The starting design is a 66-residue minibinder that lays two helices against a helical surface of its target, a plant O-methyltransferase dimerisation domain-containing protein from Pentapetalae.

Target sequence: MDATGETQMTPTQVSDEEASLFAMQLASASVLPMVLKATIELDLLEIMAKAGPGAFVSPADLASQLPTKNPDAPVMLDRMLRLLASYSILTYSLRTLQDGKVERLYGLGPVCKFLTTNEDGVSIASLCLMNLDKS

Starting design: NNREKTISQLISQKEKLIKFLKIVEELESEVDEDSEEDKDEKEFLKYQKQTLKNAIKLLEEMISLF

Backbone model:
Amino acid sequence: MDATGETQMTPTQVSDEEASLFAMQLASASVLPMVLKATIELDLLEIMAKAGPGAFVSPADLASQLPTKNPDAPVMLDRMLRLLASYSILTYSLRTLQDGKVERLYGLGPVCKFLTTNEDGVSIASLCLMNLDKS
Amino acid sequence: NNREKTISQLISQKEKLIKFLKIVEELESEVDEDSEEDKDEKEFLKYQKQTLKNAIKLLEEMISLF
Repeated sequence: MDATGETQMTPTQVSDEEASLFAMQLASASVLPMVLKATIELDLLEIMAKAGPGAFVSPADLASQLPTKNPDAPVMLDRMLRLLASYSILTYSLRTLQDGKVERLYGLGPVCKFLTTNEDGVSIASLCLMNLDKS
Repeated sequence: NNREKTISQLISQKEKLIKFLKIVEELESEVDEDSEEDKDEKEFLKYQKQTLKNAIKLLEEMISLF
């Protein structure tokens, strides 16, 4: 009652809305860094860099270079990389296949030069990953 | 081994998101289905629930790639 609309938000169900927003923030805050960490640990950024400047690589091509035997790896990679592209960490290009289906090809965004420069693990990504470890 | 540490962290994060999903599901179950004034809250909780489910699935998939 004393905190009535002094902020720029005045919802009728503040506590439920606050809990739901908190859950969304935790999901968003935890997912992106973990996807980025996995992408770095799987060497996916290095694979894309080796494809050449401005290159776009398919999820299937990336999956073929991973140790996993999971046949769904291309679909799983597409979901991971699409998240990174939505934050402009990666870029993507669309390719229309002969059956009319659209495929995403992924390339490095501008920030990736700071994520792939560490040969000894010193990078912005490494500092971000340390924060995720609750350290 | 860095990959083993990463797998453990992915599993731990997945378990945390599962706990949050249960909280959102309980909040969703407490909303009156017949209330017109709660329709926006119901849709918001449904969106939050789906977002958490998608994040959990993504973590499971990432674990499987290692």

The binder's first helix runs past the target's Ser30, Met34, Lys37 and Glu41, making a mix of hydrogen bonds and nonpolar contacts. Its second helix brings Leu58, Met62 and Leu65, followed by the terminal Phe66, against a largely hydrophobic patch that includes the target's Val35, Leu42, Met76 and Met80. All structures and binding outcomes here are computed, not measured. Each step makes one or two replacements in the template, the best design up to that point, and is compared with it.

Q: What happens when Y47V and L65V are made in the second helix?

A: The variant ranks lower, and the starting design remains the template. The binder's Tyr47 has no consistent contact with the target, whereas Leu65 nestles among the target's Leu42, Ala73, Met76 and Leu77. Valine is shorter and less suited to helices, so it may fill this hollow poorly. However, the variant cannot be placed reliably on the target, and either replacement could contribute.

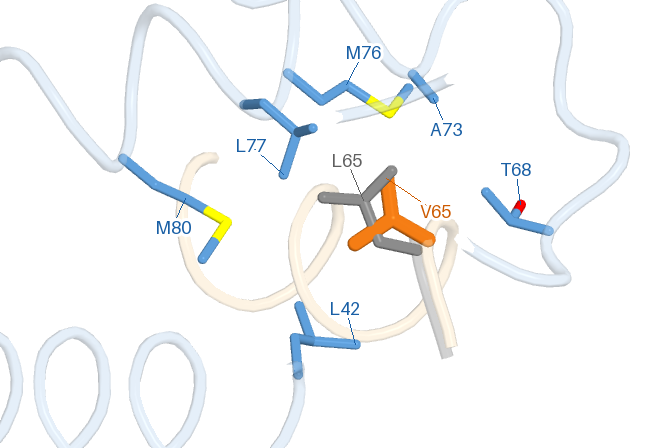
L65V beside the target's Leu42, Ala73, Met76 and Leu77, with the old side chain in gray, the new one in orange and target residues in blue. Each close-up shows one of several predicted models, with close polar atoms joined by dashes; the text goes by what most predictions agree on, which may be fewer bonds.

Q: How does T51V, also in the second helix, fare?

A: Predicted affinity is essentially unchanged, and the template stays. The binder's Thr51 makes no lasting contact with the target, so exchanging its hydroxyl for a methyl group plausibly matters little. The variant's placement is too uncertain to show what valine touches.

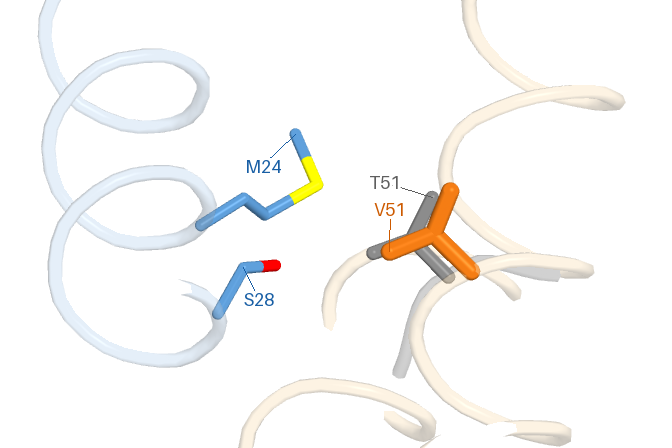
T51V with the target's Met24 and Ser28.

Q: What about T51Q together with M62L?

A: The design ranks about level with the template and is not adopted. The binder's Met62 lies against the target's Met34, Val35 and Met80, and leucine preserves its hydrophobic character. With no dependable model of this complex, we can only infer that both replacements are tolerated or that their effects cancel.

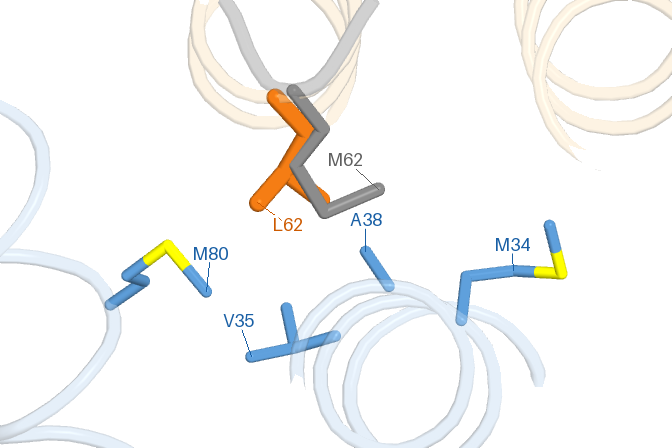
M62L near the target's Met34, Val35, Ala38 and Met80.

Q: What do A55N and E61D do to the second helix's interface?

A: Predicted affinity rises, and this pair enters the template. The binder's Ala55 only grazes the target's Val31, while the larger asparagine rests against it. At binder position 61, aspartate keeps glutamate's salt bridge to the target's Arg79 and its contact with Met76, although it no longer lies along the arginine.

Elsewhere, the binder's Gln13 gains a hydrogen bond to the backbone of the target's Ala27. The binder's Lys57 and Ser64 meet the target's Arg79 and Met76 respectively, while its Leu58 loses touch with the target's Val35. This suggests a small reseating of the binder, which cannot be credited to either replacement alone.

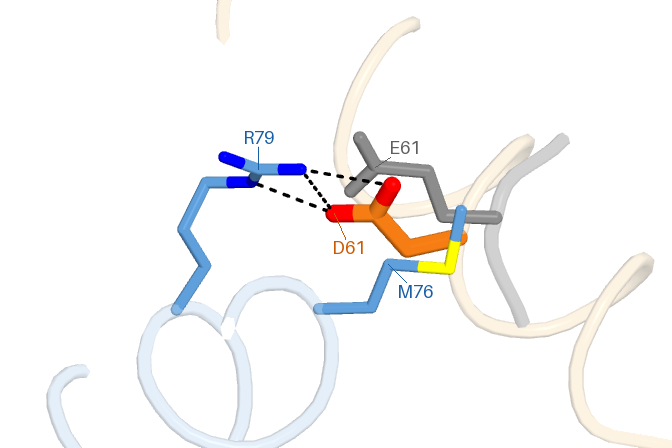
E61D with the target's Met76 and Arg79.

Q: How does the design respond to L27V in the first helix and N55Y in the second?

A: The predicted effect is negative, so the template is kept. The binder's Leu27 contacts the target's Glu17, and its Asn55 contacts the target's Val31. Valine might fall short at the first site, or tyrosine might crowd the second, but the modelled complex is too uncertain to tell.

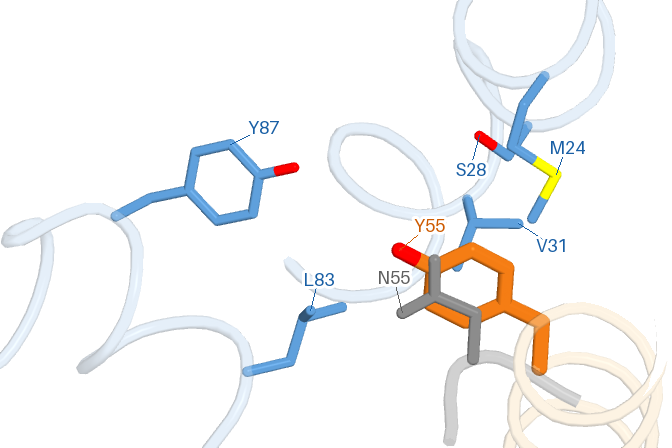
N55Y among the target's Met24, Ser28, Val31, Leu83 and Tyr87.

Q: And if N55Y is paired with K57W?

A: This variant ranks lower and is set aside. The binder's Lys57 lies against the target's Arg79, bringing two positive charges together. Tryptophan removes that pairing but adds a bulky ring, and no reliable binding arrangement emerges. Tyr55 is common to this step and the previous one, which makes it a suspect without isolating its effect.

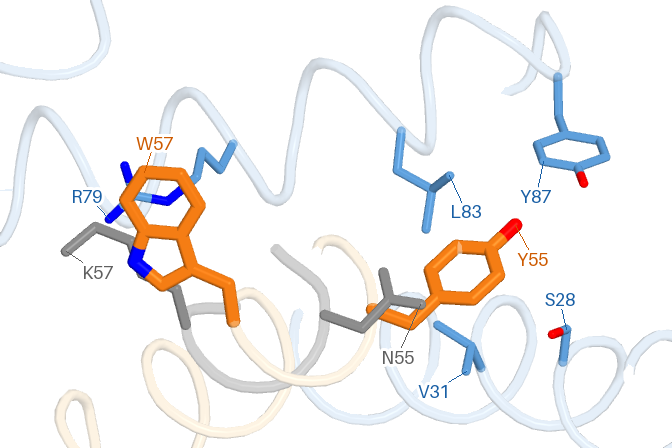
N55Y and K57W with the target's Ser28, Val31, Arg79, Leu83 and Tyr87.

Q: What follows from Q13N and N55L, one in each helix?

A: Predicted affinity falls, leaving the template as it is. The binder's Gln13 hydrogen-bonds to the target's Ser30 and the Ala27 backbone, and also touches Met34. Asparagine is just as polar but shorter, and may not reach these partners. Leucine at binder position 55 would seem compatible with the target's Val31, but without a trustworthy structure its part is unknown.

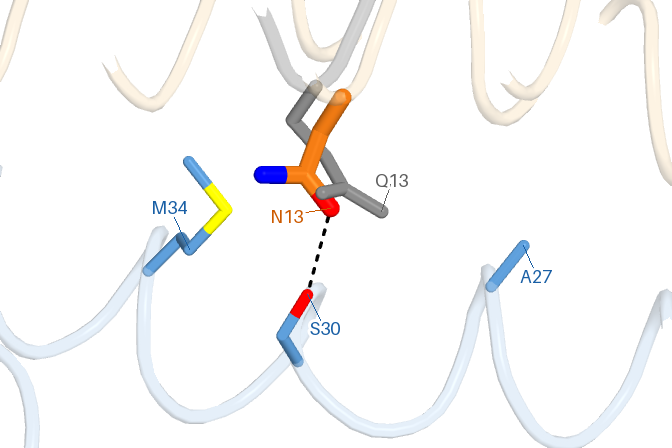
Q13N near the target's Ala27, Ser30 and Met34.

Q: Where do I23F and L65D leave the design?

A: It ranks far lower, and neither replacement is kept. The binder's Ile23 only brushes the target's Ser20, whereas Leu65 occupies the hollow formed by the target's Leu42, Ala73, Met76 and Leu77. Burying aspartate's charge among nonpolar groups is usually costly, making L65D the likelier cause. That is an inference, since the variant's position is unresolved and Phe23 could also interfere.

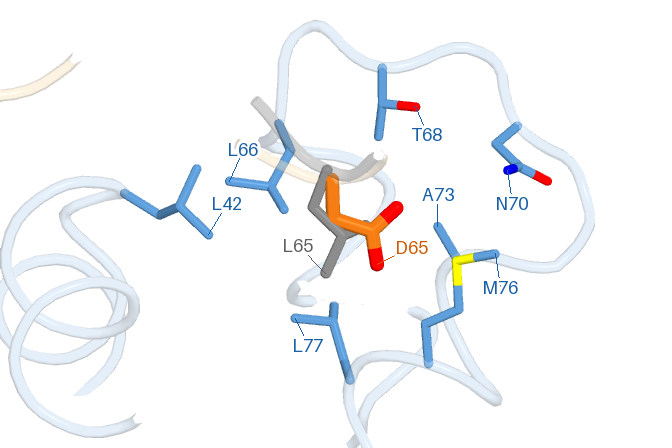
L65D, with the variant overlaid on the earlier design's pose, beside the target's Leu42, Ala73, Met76 and Leu77.

Q: What is the effect of N2S and Q13L in the first helix?

A: The pair is predicted to boost binding and is carried forward. The binder's Asn2 scarcely reaches the target's Glu41, but serine forms a hydrogen bond with it. Leu13 gives up glutamine's hydrogen bonds and instead settles against the target's Ala27, Ser30 and Val31. The binder's Gln9 and Leu58 gain contact with the target's Met34 and Val35 respectively, while its Met62 leaves the target's Ala38.

Both replacements make chemical sense, so the credit is shared. The surface facing position 13 is partly nonpolar, and covering it may be worth more than the lost hydrogen bonds.

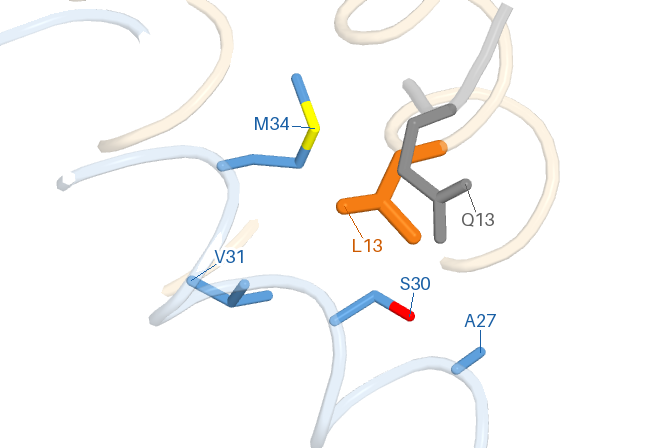
Q13L with the target's Ala27, Ser30, Val31 and Met34.

Q: What comes of L58A in the second helix and F66L at the C-terminus?

A: Predicted affinity is much lower, and the template stands. The binder's Leu58 covers the target's Val35, Arg79 and Met80, while Phe66 rests on the target's Ala38, Glu41 and Leu42. Both new side chains are smaller and probably leave hydrophobic surface uncovered. The variant has no well-defined placement, so the two effects cannot be separated.

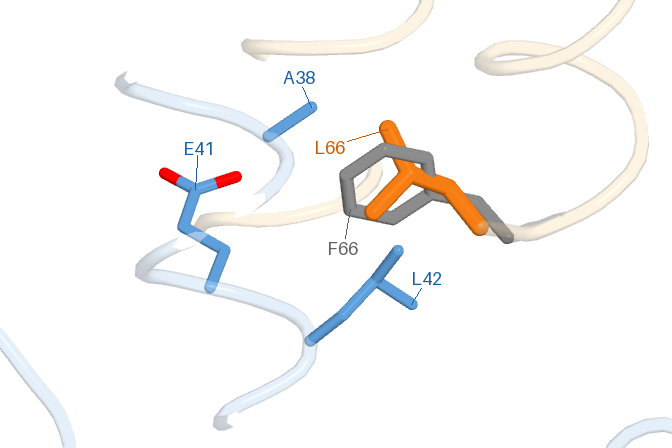
F66L beside the target's Ala38, Glu41 and Leu42.

Q: How do F20R and V24A, a helical turn apart, compare with the template?

A: They are predicted to diminish binding and are dropped. The binder's Phe20 spans the target's Ala23, Met24 and Ala27, and its Val24 also touches the target's Met24. Arg20 merely skims the target's Ala27 and Ser30, and Ala24 makes no regular contact. The binder's Leu17 loses the target's Ala27 too. New contacts from the binder's Thr6 to the target's Lys37, and from its Tyr47 to the target's Met24, apparently fail to make up for the lost nonpolar cover.

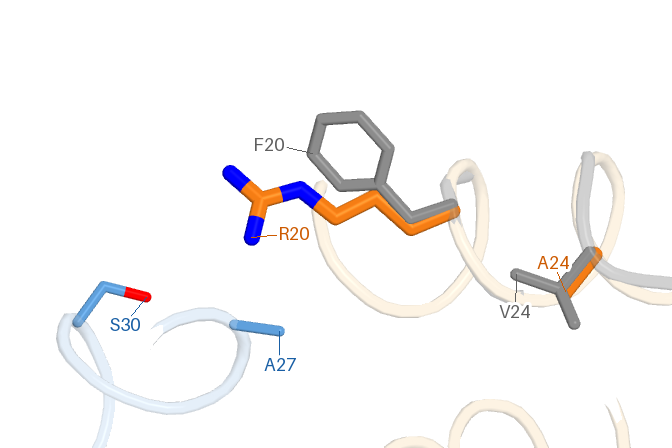
F20R and V24A, with the old binder overlaid on the new pose, near the target's Ala27 and Ser30.

Q: What does F20V do in combination with L52R?

A: The design ranks lower, so the template holds. The binder's Phe20 and Leu52 both lie against the target's Met24. After the replacements, Val20 has only a glancing contact with that methionine, and Arg52 just grazes the target's Ser28. As in the previous step, the target's Met24 loses hydrophobic partners, suggesting that this patch favors sizeable nonpolar side chains.

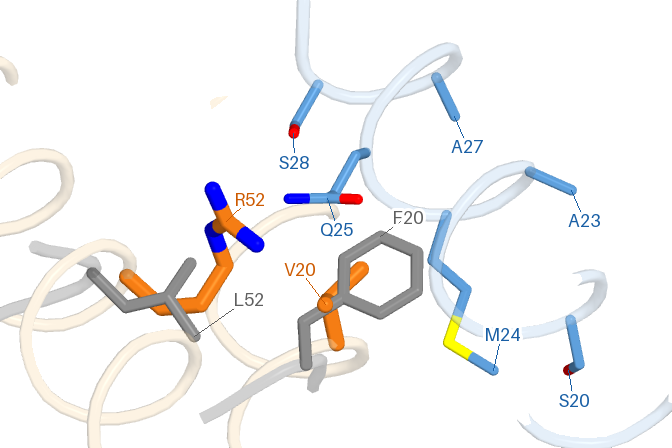
F20V and L52R with the target's Ser20, Ala23, Met24, Ala27 and Ser28.

Q: What happens with K57Q alone?

A: Predicted affinity is higher, and Gln57 joins the template. Glutamine keeps lysine's contact with the target's Arg79 without placing a positive charge beside it. Because this is a single replacement, the gain belongs to it, and relief of charge repulsion is the likely reason. The binder's Thr6 and Met62 also gain contact with the target's Lys37 and Ala38 respectively, and its Gln9 hydrogen-bonds to the backbone of the target's Leu132. The binder's Leu58 slips away from the target's Val35.

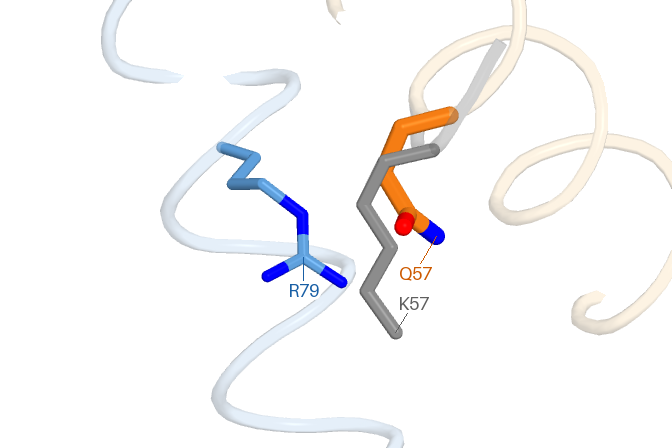
K57Q next to the target's Arg79.

Q: How do R3K and N55R affect the design?

A: The predicted effect is strongly negative, and both are discarded. The binder's Arg3 donates a hydrogen bond to the backbone of the target's Glu41, which lysine hardly reaches despite carrying the same charge. Arg55 still meets the target's Val31, but brings a long, charged side chain to a nonpolar spot. The binder's Met62 also loses the target's Met34, and its Ser64 loses a hydrogen bond to the target's Asn70. Either replacement could be responsible.

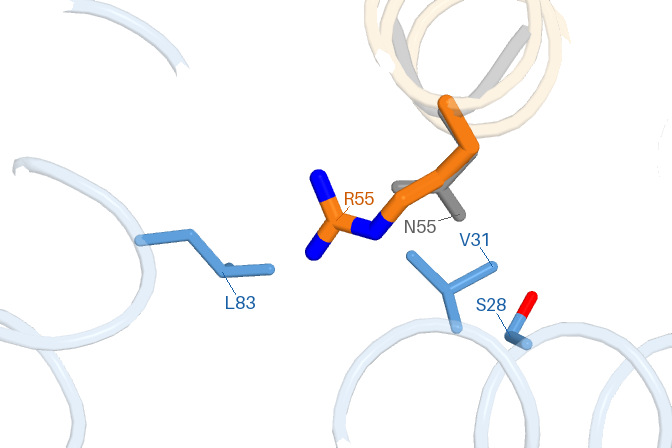
N55R with the target's Ser28, Val31 and Leu83.

Q: What results from E28D in the first helix and M62A in the second?

A: The variant ranks higher and becomes the template. Binder position 28 has no stable target contact before or after. Met62 touches the target's Met34, Val35, Ala38 and Met80, whereas alanine retains only Met80. Meanwhile, the binder's Asp61 and Leu65 gain contact with the target's Met80 and Leu42 respectively, and its Ser64 loses the hydrogen bond to the target's Asn70.

The contacts do not clearly explain the gain. A smaller side chain may let the helix settle more closely, but an indirect effect of Asp28 is also possible.

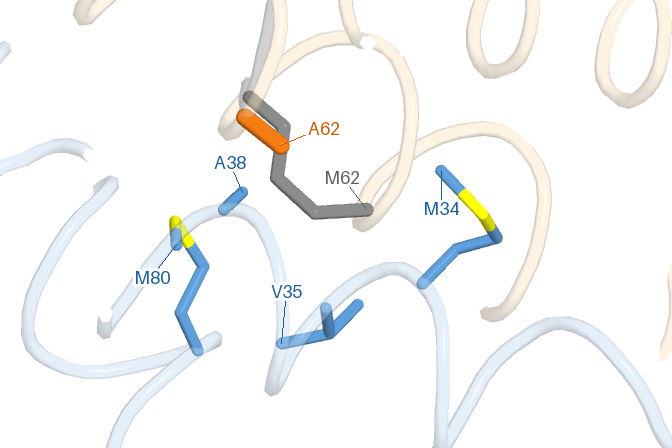
M62A near the target's Met34, Val35, Ala38 and Met80.

Q: What does L58K do on its own?

A: Predicted affinity falls sharply, and the template is retained. The binder's Leu58 lies against the target's Arg79 and Met80, while lysine contacts the target's Leu83 instead. The binder's Asp61 and Ala62 also lose the target's Met80, although its Leu59 picks up the target's Val31. This step isolates position 58, and together with the L58A variant it suggests a need for a substantial hydrophobic side chain there.

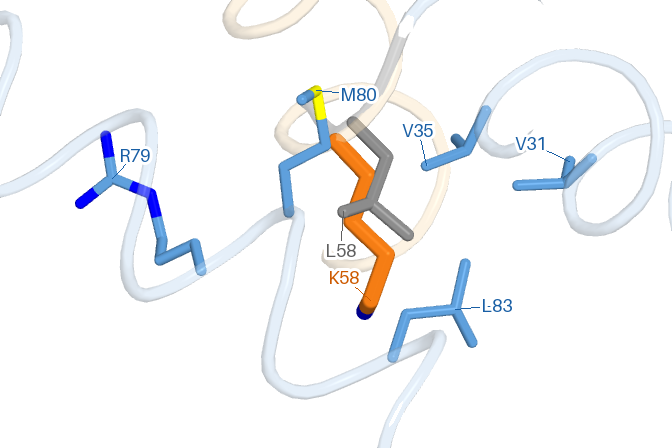
L58K among the target's Val31, Val35, Arg79, Met80 and Leu83.

The best design overall is the one produced by the E28D and M62A step. It carries N2S, Q13L, E28D, A55N, K57Q, E61D and M62A, ranks far higher than the starting design, and has a confidently predicted interface.

Final design: NSREKTISQLISLKEKLIKFLKIVEELDSEVDEDSEEDKDEKEFLKYQKQTLKNNIQLLEDAISLF

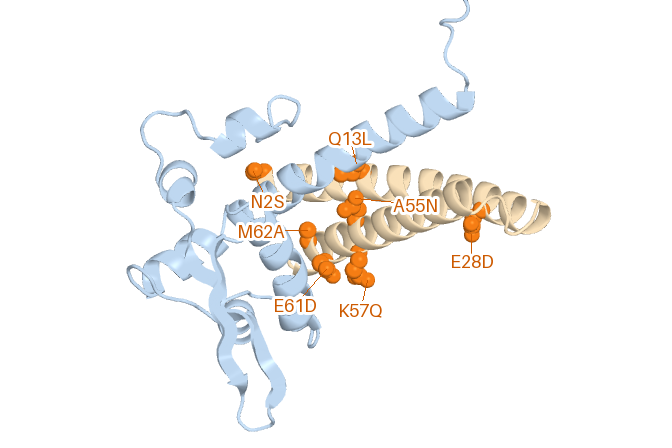
The whole final complex, with the target in pale blue, the binder in pale orange and the side chains that differ from the start as orange spheres.

The predictions favor a binder that covers this target's nonpolar patches with well-fitted hydrophobic side chains. On the binder, Leu58, Leu65 and Phe66 cover the region around the target's Met80, Met76 and Leu42. The binder's Phe20 and Leu52 flank the target's Met24, and its Leu13 sits over the target's Ala27 and Val31. More bulk is not favored everywhere, since alanine suffices at binder position 62, and asparagine at 55 outranks the larger residues tried, though always in paired replacements.

Around these patches, the models favor hydrogen bonds from the binder's Ser2 and Arg3 to the target's Glu41. The target's Arg79 is best met by an acidic residue at binder position 61 and neutral glutamine at 57. The predictions argue against a positive charge beside that arginine, charged residues at the binder's hydrophobic positions, and smaller side chains at 20, 58, 65 or 66. Among these hydrophobic positions, only 58 is tested alone, so it has the firmest support.